Antibody substitutions against a DUF1491 family protein

The starting design is an antibody Fv modelled against a DUF1491 family protein from Acetobacteraceae. Its heavy-chain loops sit on a target loop and neighbouring strand, while its light-chain loops lie along a helix and adjacent strands. All structures and binding outcomes here are computed predictions, and none comes from an assay.

Target: MTARLKAGLWVRALLRQTAMQGHSAMVLRRGDEDAGAVIVVLIDRAGGLAVLREQAAFGEDEAGWTRVEVADQAALDAYLDRQRRYDPDLWVIELEVPAVSDPVEGTLGTRGAA

Starting design: VH: QVQLQQSGPELVRPGASVKISCKASGYDVTELSINWVKQRPGQGLEWIGWIRLSNGDTKYNEKFKGKATLTVDKSSSTAFMQLSSLTSEDSAVYFCATGLSFYETYWGQGTTVTVSS VL: DIVMTQAAFSNPVTLGTSASISCRSSKSLEAIYRGQKLYWYLQRPGQSPQLLIYRASIRDSGVPDRFSGSGSGTDFALRISRVEAEDVGVYYCGQNYEAPITFGTGTKLELK

Predicted starting complex, target first:
């Protein structure tokens, strides 16, 4: 297993990659630079919302993203409240995409195994 | 600039259905949603739902499920709303609008639907 | 559903003076990390609504700077400095914090 990228490094790489593609991304909440988990909030111009939660590798399972559907801002806030109570070190990143329904998980990459 | 052009006024009988349209034109319209909003005479605004022009994804106000059906013709960037089982309560001006939850909202001119015997 | 409350009428104003329109929501509209999910619209007589302010305080493109929005949580206000005749109409606040999108009943701005 390769070493897991530090959270801050991966976040800065994502911001740079997104800017090079002409899309918007920003840090909504700064987490722990080394081990912080990452949540990506997807937004689009239609007002769509979705969440990608980082799925750390465990045993034979690959690292990846779990998609969490949220119907509105209230549902997003309830989700974010639960997650930050569970993990105060998490990062929250906002990423604008053409449509939140598109499966962007494959292009985001991963931090590797935990 | 985005422009929304709605279809003309409709006079329909109770129990019938009507389908009204909203054509989007301008720069970069394909990533936008078209929202539908009802305004009865002398009353405020009611959100019906939205549809994404690029892929037809929809979201409805629960109050209007079963009453309104939203569809899209992707090639013409035209959204449609069908209202079914019409009653006098459905007589209203219906607006389409982009991006009610985002910046640069544009509104169509409105379509008057009149339900009468 | 979030209820948006507005008075039906503003105090009548003289051209060139200021007006203020209030909006109260039944629930906080503050998004975690993402600001206030409150919007202001103007519907002039015989016209469709027009967006003025989004996220409580940001003017939409092309909106004159005499329009300003303020407030947070459940209490919001729209201020119009140097009122002009074209500002006459009904002002609606709306929210997109919780589905369904809901609007206030509108406040009519009248000239003396």
């Amino acid at each position: 297993m390769t070493a897991r990228l530090k959270a801050g490094l991966w976040v800065r790489a994502l911001l740079r990659q997104t800017a090079m593609q002409g899309h918007s991304a920003m840090v909504l909440r700064r987490g722990d630079e080394d081990a912080g988990a990452v949540i990506v909030v997807l937004i689009d111009r239609a007002g769509g919302l979705a969440v990608l939660r980082e799925q750390a590798a465990f045993g034979e399972d690959e690292a990846g993203w779990t998609r969490v559907e949220v119907a509105d801002q209230a549902a997003l806030d309830a989700y974010l409240d639960r997650q930050r109570r569970y993990d105060p070190d998490l990062w929250v990143i906002e990423l604008e995409v053409p449509a939140v329904s598109d499966p962007v998980e494959g292009t985001l990459g991963t931090r590797g195994a935990a | 600039q985005v422009q929304l052009q709605q279809s003309g006024p409709e006079l329909v009988r109770p129990g019938a259905s009507v389908k009204i349209s909203c054509k989007a034109s301008g720069y970069d319209v394909t990533e936008l949603s078209i929202n539908w909003v009802k305004q009865r005479p002398g009353q405020g605004l009611e959100w019906i739902g939205w549809i994404r022009l690029s892929n037809g994804d929809t979201k409805y106000n629960e109050k209007f499920k079963g009453k309104a059906t939203l569809t899209v013709d992707k090639s013409s960037s035209t959204a449609f709303m069908q209202l079914s089982s019409l009653t006098s309560e459905d007589s209203a001006v219906y607006f389409c609008a982009t991006g009610l939850s985002f910046y640069e909202t544009y509104w169509g001119q409105g379509t008057t639907v009149t339900v009468s015997s | 559903d979030i209820v948006m409350t507005q008075a039906a009428f503003s105090n009548p104003v003289t051209l060139g003076t200021s007006a203020s329109i209030s909006c109260r929501s039944s629930k906080s509209l503050e998004a975690i990390y993402r600001g206030q999910k409150l919007y202001w619209y103007l519907q002039r007589p015989g016209q469709s609504p027009q967006l003025l302010i989004y996220r409580a305080s940001i003017r939409d493109s092309g909106v004159p700077d005499r329009f300003s929005g303020s407030g947070s949580g459940t209490d919001f206000a729209l201020r119009i400095s140097r009122v002009e005749a074209e500002d006459v109409g009904v002002y609606y606040c709306g929210q997109n914090y919780e589905a369904p999108i809901t609007f206030g009943t509108g406040t009519k701005l009248e000239l003396k």

Numbering runs sequentially along each chain. Heavy-chain Asp28 and Arg52 form salt bridges with target Arg45 and Asp44. Light-chain Ile32 and Tyr97 meet the helix around target Asp77, and light-chain Tyr33 and Arg34 reach the strands. Each design is made from, and compared with, the parent, meaning the best design so far.

Design 1. True or false: the heavy-chain S101R variant is predicted to bind less tightly than the parent. Result: True. In CDR-H3, the serine only grazes target Ala46 and Gly47. Arginine forms a salt bridge with target Glu96, while light-chain Arg34 loses its packing against target Leu28. These contacts do not clearly explain the decline.

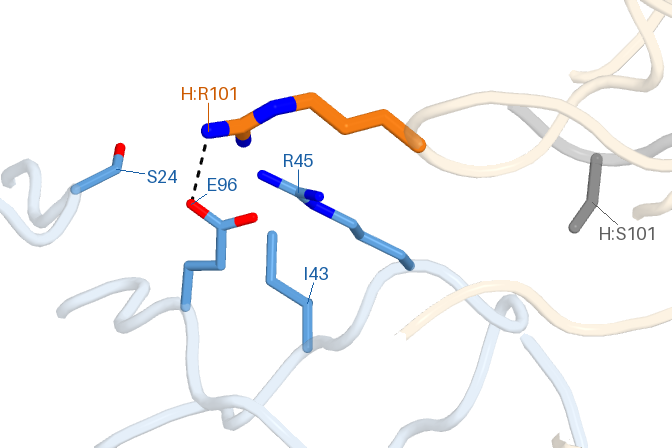
Heavy-chain S101R near target Arg45 and Glu96, with the old binder laid onto the new pose, the old side chain gray, the new orange and target residues blue. The close-ups each come from a single predicted structure, whose polar contacts are dashed; the description keeps to bonds found in a majority of the models.

Design 2. What does light-chain Y97W do to predicted binding? Result: It weakens it greatly. This CDR-L3 tyrosine packs against target Gln73, Ala74 and Asp77, makes backbone hydrogen bonds with the first two and also hydrogen-bonds to Asp77. With tryptophan, no reliable pose emerges. The larger ring, lacking a hydroxyl, probably cannot reproduce that fit.

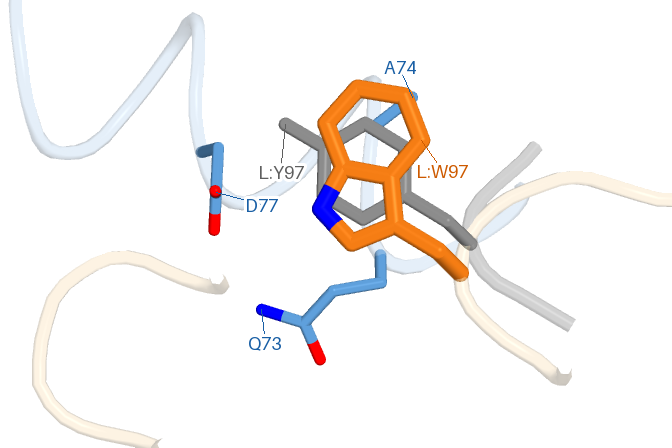
Light-chain Y97W beside target Gln73, Ala74 and Asp77.

Design 3. Compare heavy-chain S33D with the parent: which is predicted to bind more tightly? Result: The parent. Both side chains at this CDR-H1 position rest on target Ala46. Heavy-chain Tyr103 gains a hydrogen bond to target Glu96, but heavy-chain Arg52 and Asp57 lose contact with target Ala99 and Ser101, respectively. A larger, charged group may sit poorly against the alanine.

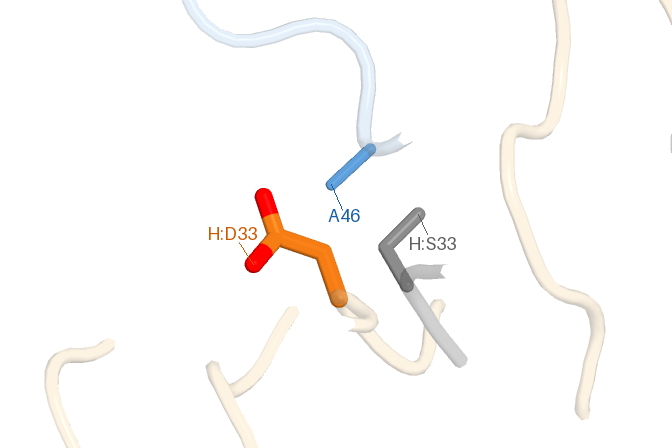
Heavy-chain S33D beside target Ala46.

Design 4. True or false: light-chain Y33P+Y97R is predicted to bind less tightly than the parent. Result: True, by a wide margin. Tyr33 in CDR-L1 packs against target Leu28, Arg29, Leu80 and Val92, and hydrogen-bonds to Arg29 and Arg84. Proline lacks its reach, and arginine replaces the other tyrosine's ring with a flexible, charged chain. The variant has no dependable pose, and either substitution could be responsible.

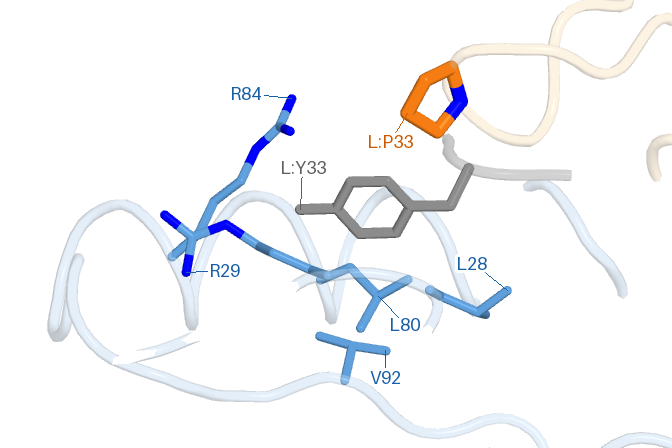
Light-chain Y33P near target Leu28, Arg29, Leu80, Arg84 and Val92, with the variant laid onto the parent's pose.

Design 5. What does heavy-chain D57S + light-chain Y97D do to predicted binding? Result: It weakens it sharply. In the parent, Asp57 in CDR-H2 hydrogen-bonds to target Ser101; the variant's placement is too uncertain to assign contacts. Aspartate at light-chain 97 removes the ring and could repel target Asp77, although its effect is not isolated.

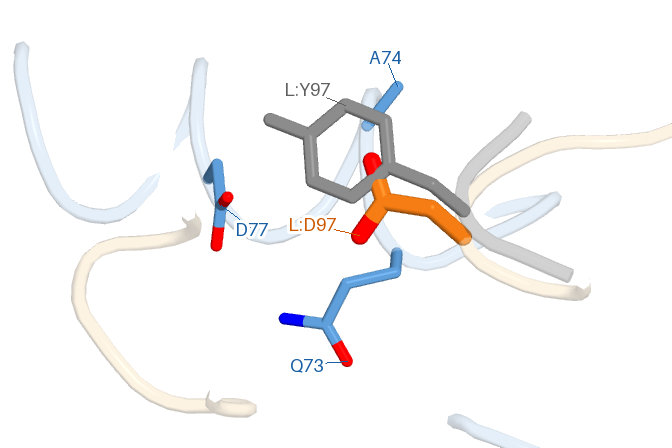
Light-chain Y97D near target Gln73, Ala74 and Asp77, with the variant laid onto the parent's pose.

Design 6. Which is predicted to bind more tightly, light-chain E30S+Y33M or the parent? Result: The parent, by far. The variant finds no convincing pose. Glu30 in CDR-L1 only brushes target Asp77, so losing Tyr33 is the likelier cause: methionine is hydrophobic but offers neither a flat ring nor a hydroxyl.

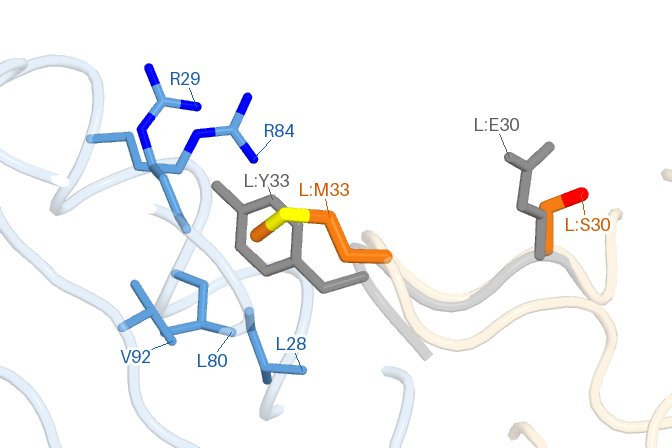
Light-chain E30S+Y33M with target Leu28, Arg29, Leu80, Arg84 and Val92.

Design 7. True or false: heavy-chain S33G is predicted to bind less tightly than the parent. Result: False; it binds more tightly in the model and becomes the parent. Glycine hardly meets target Ala46, where serine packed. However, heavy-chain Trp50 gains a hydrogen bond to that alanine's backbone, and the backbone of heavy-chain Asp28 gains one to target Arg45. Removing the side chain may let this target loop settle closer. Heavy-chain Asp57 loses its bond to target Ser101, and light-chain Arg34 its packing on target Leu28.

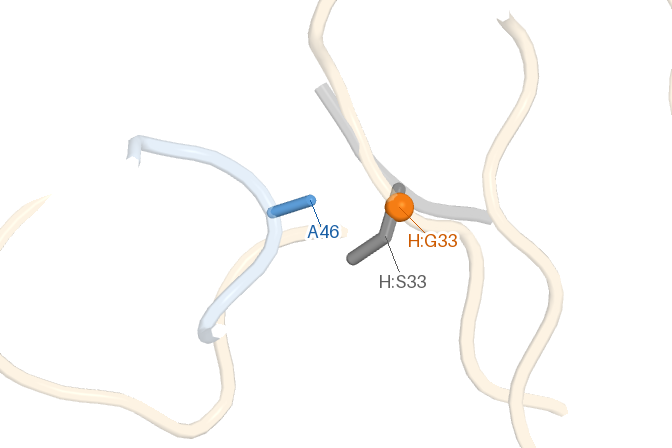
Heavy-chain S33G beside target Ala46.

Design 8. What does heavy-chain E31R do to predicted binding? Result: It strengthens it, and the substitution is carried forward. In CDR-H1, glutamate packs on target Pro98. Arginine keeps this contact, adds packing on target Arg45 and makes a backbone-to-backbone hydrogen bond with target Ala46. The backbone of heavy-chain Tyr27 now bonds to Arg45, and heavy-chain Phe102 rests on target Gly47. The longer side chain plausibly helps seat the loop.

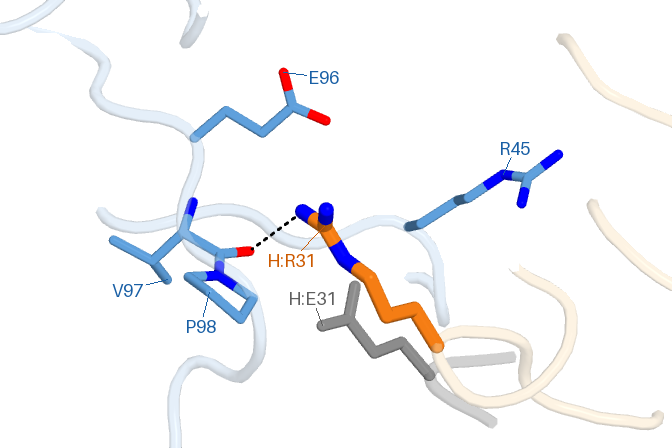
Heavy-chain E31R among target Arg45, Glu96, Val97 and Pro98.

Design 9. Compare heavy-chain F102I with the parent: which is predicted to bind more tightly? Result: Neither; they look equivalent, so the parent stays. Isoleucine gives up the CDR-H3 ring's packing on target Gly47 and only skims target Arg45, suggesting that the ring contributes little.

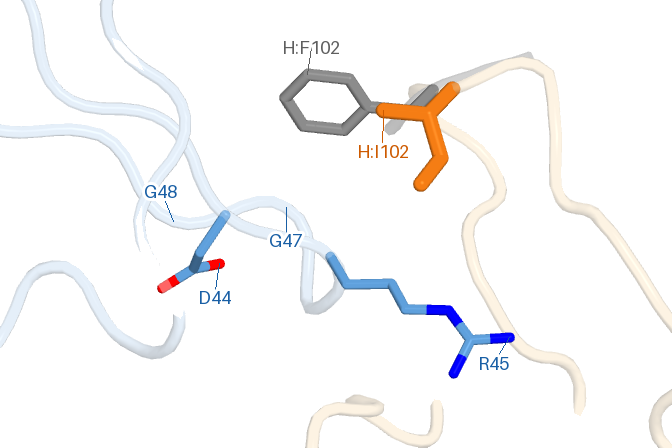
Heavy-chain F102I near target Asp44, Arg45, Gly47 and Gly48.

Design 10. True or false: heavy-chain N55T + light-chain I32S is predicted to bind less tightly than the parent. Result: True. Both residues at position 55 in CDR-H2 merely graze target Ser101. In CDR-L1, serine keeps the backbone hydrogen bond to target Asp77 but loses isoleucine's packing on Asp77, Leu80, Asp81 and Arg84. Light-chain Tyr33 also leaves target Val92, and heavy-chain Arg31 leaves target Arg45. Reduced coverage of the helix is the likelier cause.

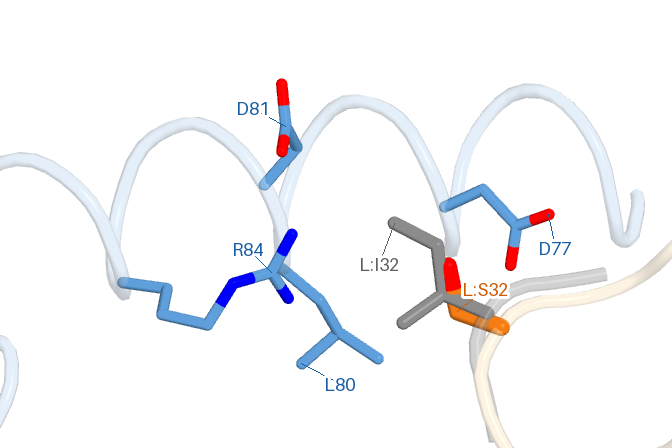
Light-chain I32S beside target Asp77, Leu80, Asp81 and Arg84.

Design 11. What does heavy-chain F102Y + light-chain E98R do to predicted binding? Result: Nothing notable, and the parent is retained. Tyrosine makes no lasting target contact where phenylalanine touched Gly47. In CDR-L3, arginine packs on target Ala74 just as glutamate does, so that contact seems indifferent to charge.

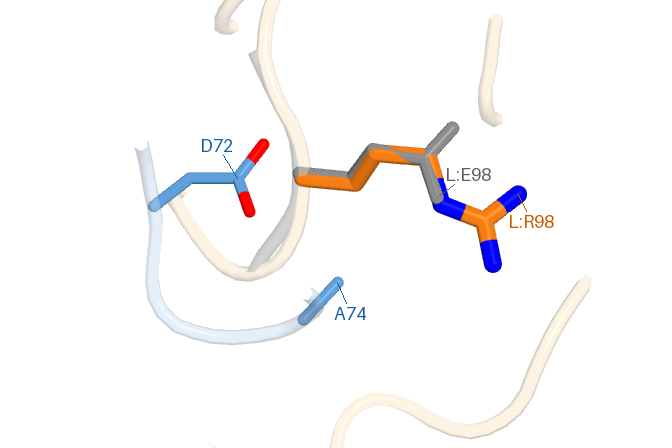
Light-chain E98R near target Asp72 and Ala74.

Design 12. Which is predicted to bind more tightly, heavy-chain G33S+E104K or the parent? Result: The parent, by a large margin. Serine again packs on target Ala46, while lysine in CDR-H3 loses Glu104's salt bridge to target Arg45. Heavy-chain Phe102 gains packing on Arg45, but heavy-chain Tyr27, Asp28 and Arg31 lose their backbone hydrogen bonds to this loop. Crowding and charge reversal may both contribute.

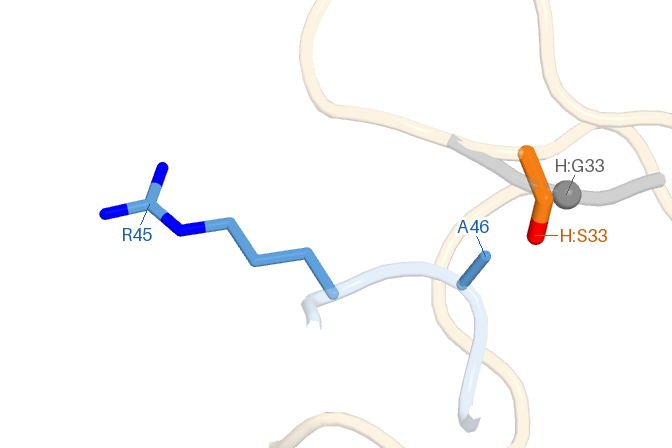
Heavy-chain G33S beside target Arg45 and Ala46.

Design 13. True or false: light-chain R34H+A99L is predicted to bind less tightly than the parent. Result: False; modelled binding is tighter, and both substitutions are kept. In CDR-L1, histidine exchanges arginine's salt bridge to target Glu94 for a hydrogen bond, keeps the bond to target Gln73 and adds packing against it. In CDR-L3, leucine retains the backbone bond to target Asp72 and also packs on it. Light-chain Ile32 loses contact with target Arg84. Closer packing may explain the gain, but neither substitution can be credited alone.

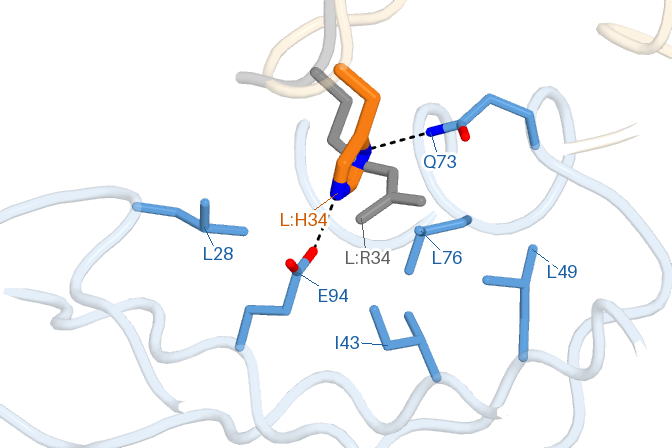
Light-chain R34H among target Leu28, Ile43, Leu49, Gln73, Leu76 and Glu94.

Design 14. What does heavy-chain S101R do to predicted binding in the present parent? Result: Binding holds steady, and the substitution is not adopted. Arginine packs on target Gly47, which serine only brushes, and heavy-chain Arg52 gains contact with target Ala46. The Glu96 salt bridge of design 1 is absent. Arginine's effect here appears to depend on its surroundings, but it helps in neither setting.

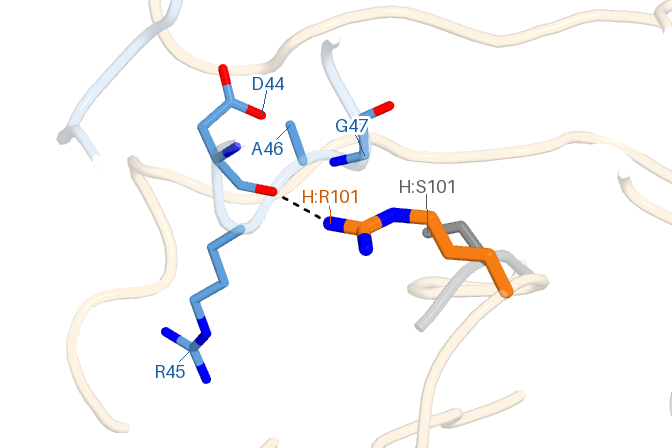
Heavy-chain S101R near target Asp44, Arg45, Ala46 and Gly47.

Design 15. Compare heavy-chain G33M+K59V with the parent: which is predicted to bind more tightly? Result: The parent. Methionine packs on target Ala46, but heavy-chain Arg31 and Trp50 lose their hydrogen bonds to that residue, and Trp50 its packing too. In CDR-H2, valine cannot replace lysine's hydrogen bond to the target Ala71 backbone. Crowding at position 33 fits the earlier designs, though either substitution may contribute.

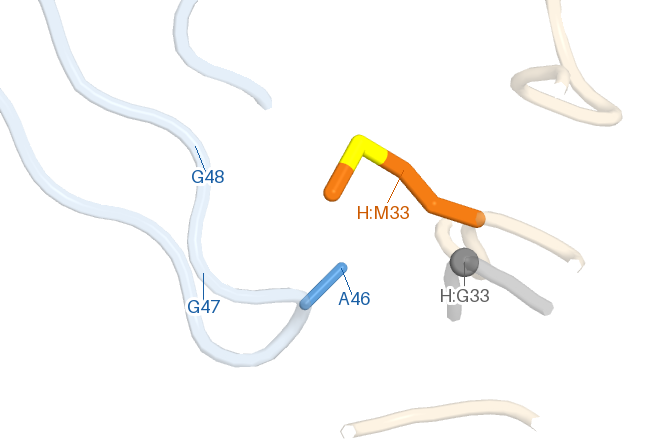
Heavy-chain G33M beside target Ala46, Gly47 and Gly48.

The best overall is design 13, carrying heavy-chain E31R+S33G and light-chain R34H+A99L. It has a confidently modelled interface and is predicted to bind far more tightly than the starting design.

Final design: VH: QVQLQQSGPELVRPGASVKISCKASGYDVTRLGINWVKQRPGQGLEWIGWIRLSNGDTKYNEKFKGKATLTVDKSSSTAFMQLSSLTSEDSAVYFCATGLSFYETYWGQGTTVTVSS VL: DIVMTQAAFSNPVTLGTSASISCRSSKSLEAIYHGQKLYWYLQRPGQSPQLLIYRASIRDSGVPDRFSGSGSGTDFALRISRVEAEDVGVYYCGQNYELPITFGTGTKLELK

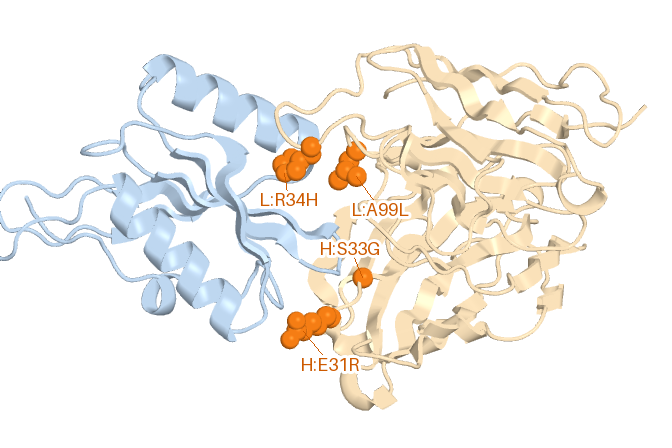
The final complex, with the target pale blue, the binder pale orange and side chains that differ from the start shown as orange spheres.

Against the target's Arg45–Ala46 loop, the predictions favor glycine at heavy-chain 33 and arginine at 31, with backbone hydrogen bonds from CDR-H1 and a further bond from heavy-chain Trp50. Heavy-chain Asp28 and Arg52 supply complementary charges for target Arg45 and Asp44. Along the helix and adjacent strands, they favor tyrosine at light-chain 97 and, on evidence from paired substitutions, tyrosine at 33, hydrophobic isoleucine at 32, and histidine at 34 together with leucine at 99.

Heavy-chain 102 and light-chain 98 appear tolerant, while arginine at heavy-chain 101 brings no benefit. The predictions argue against adding a side chain at heavy-chain 33 or replacing either of those light-chain tyrosines and, less certainly, against giving up heavy-chain Lys59 or Glu104.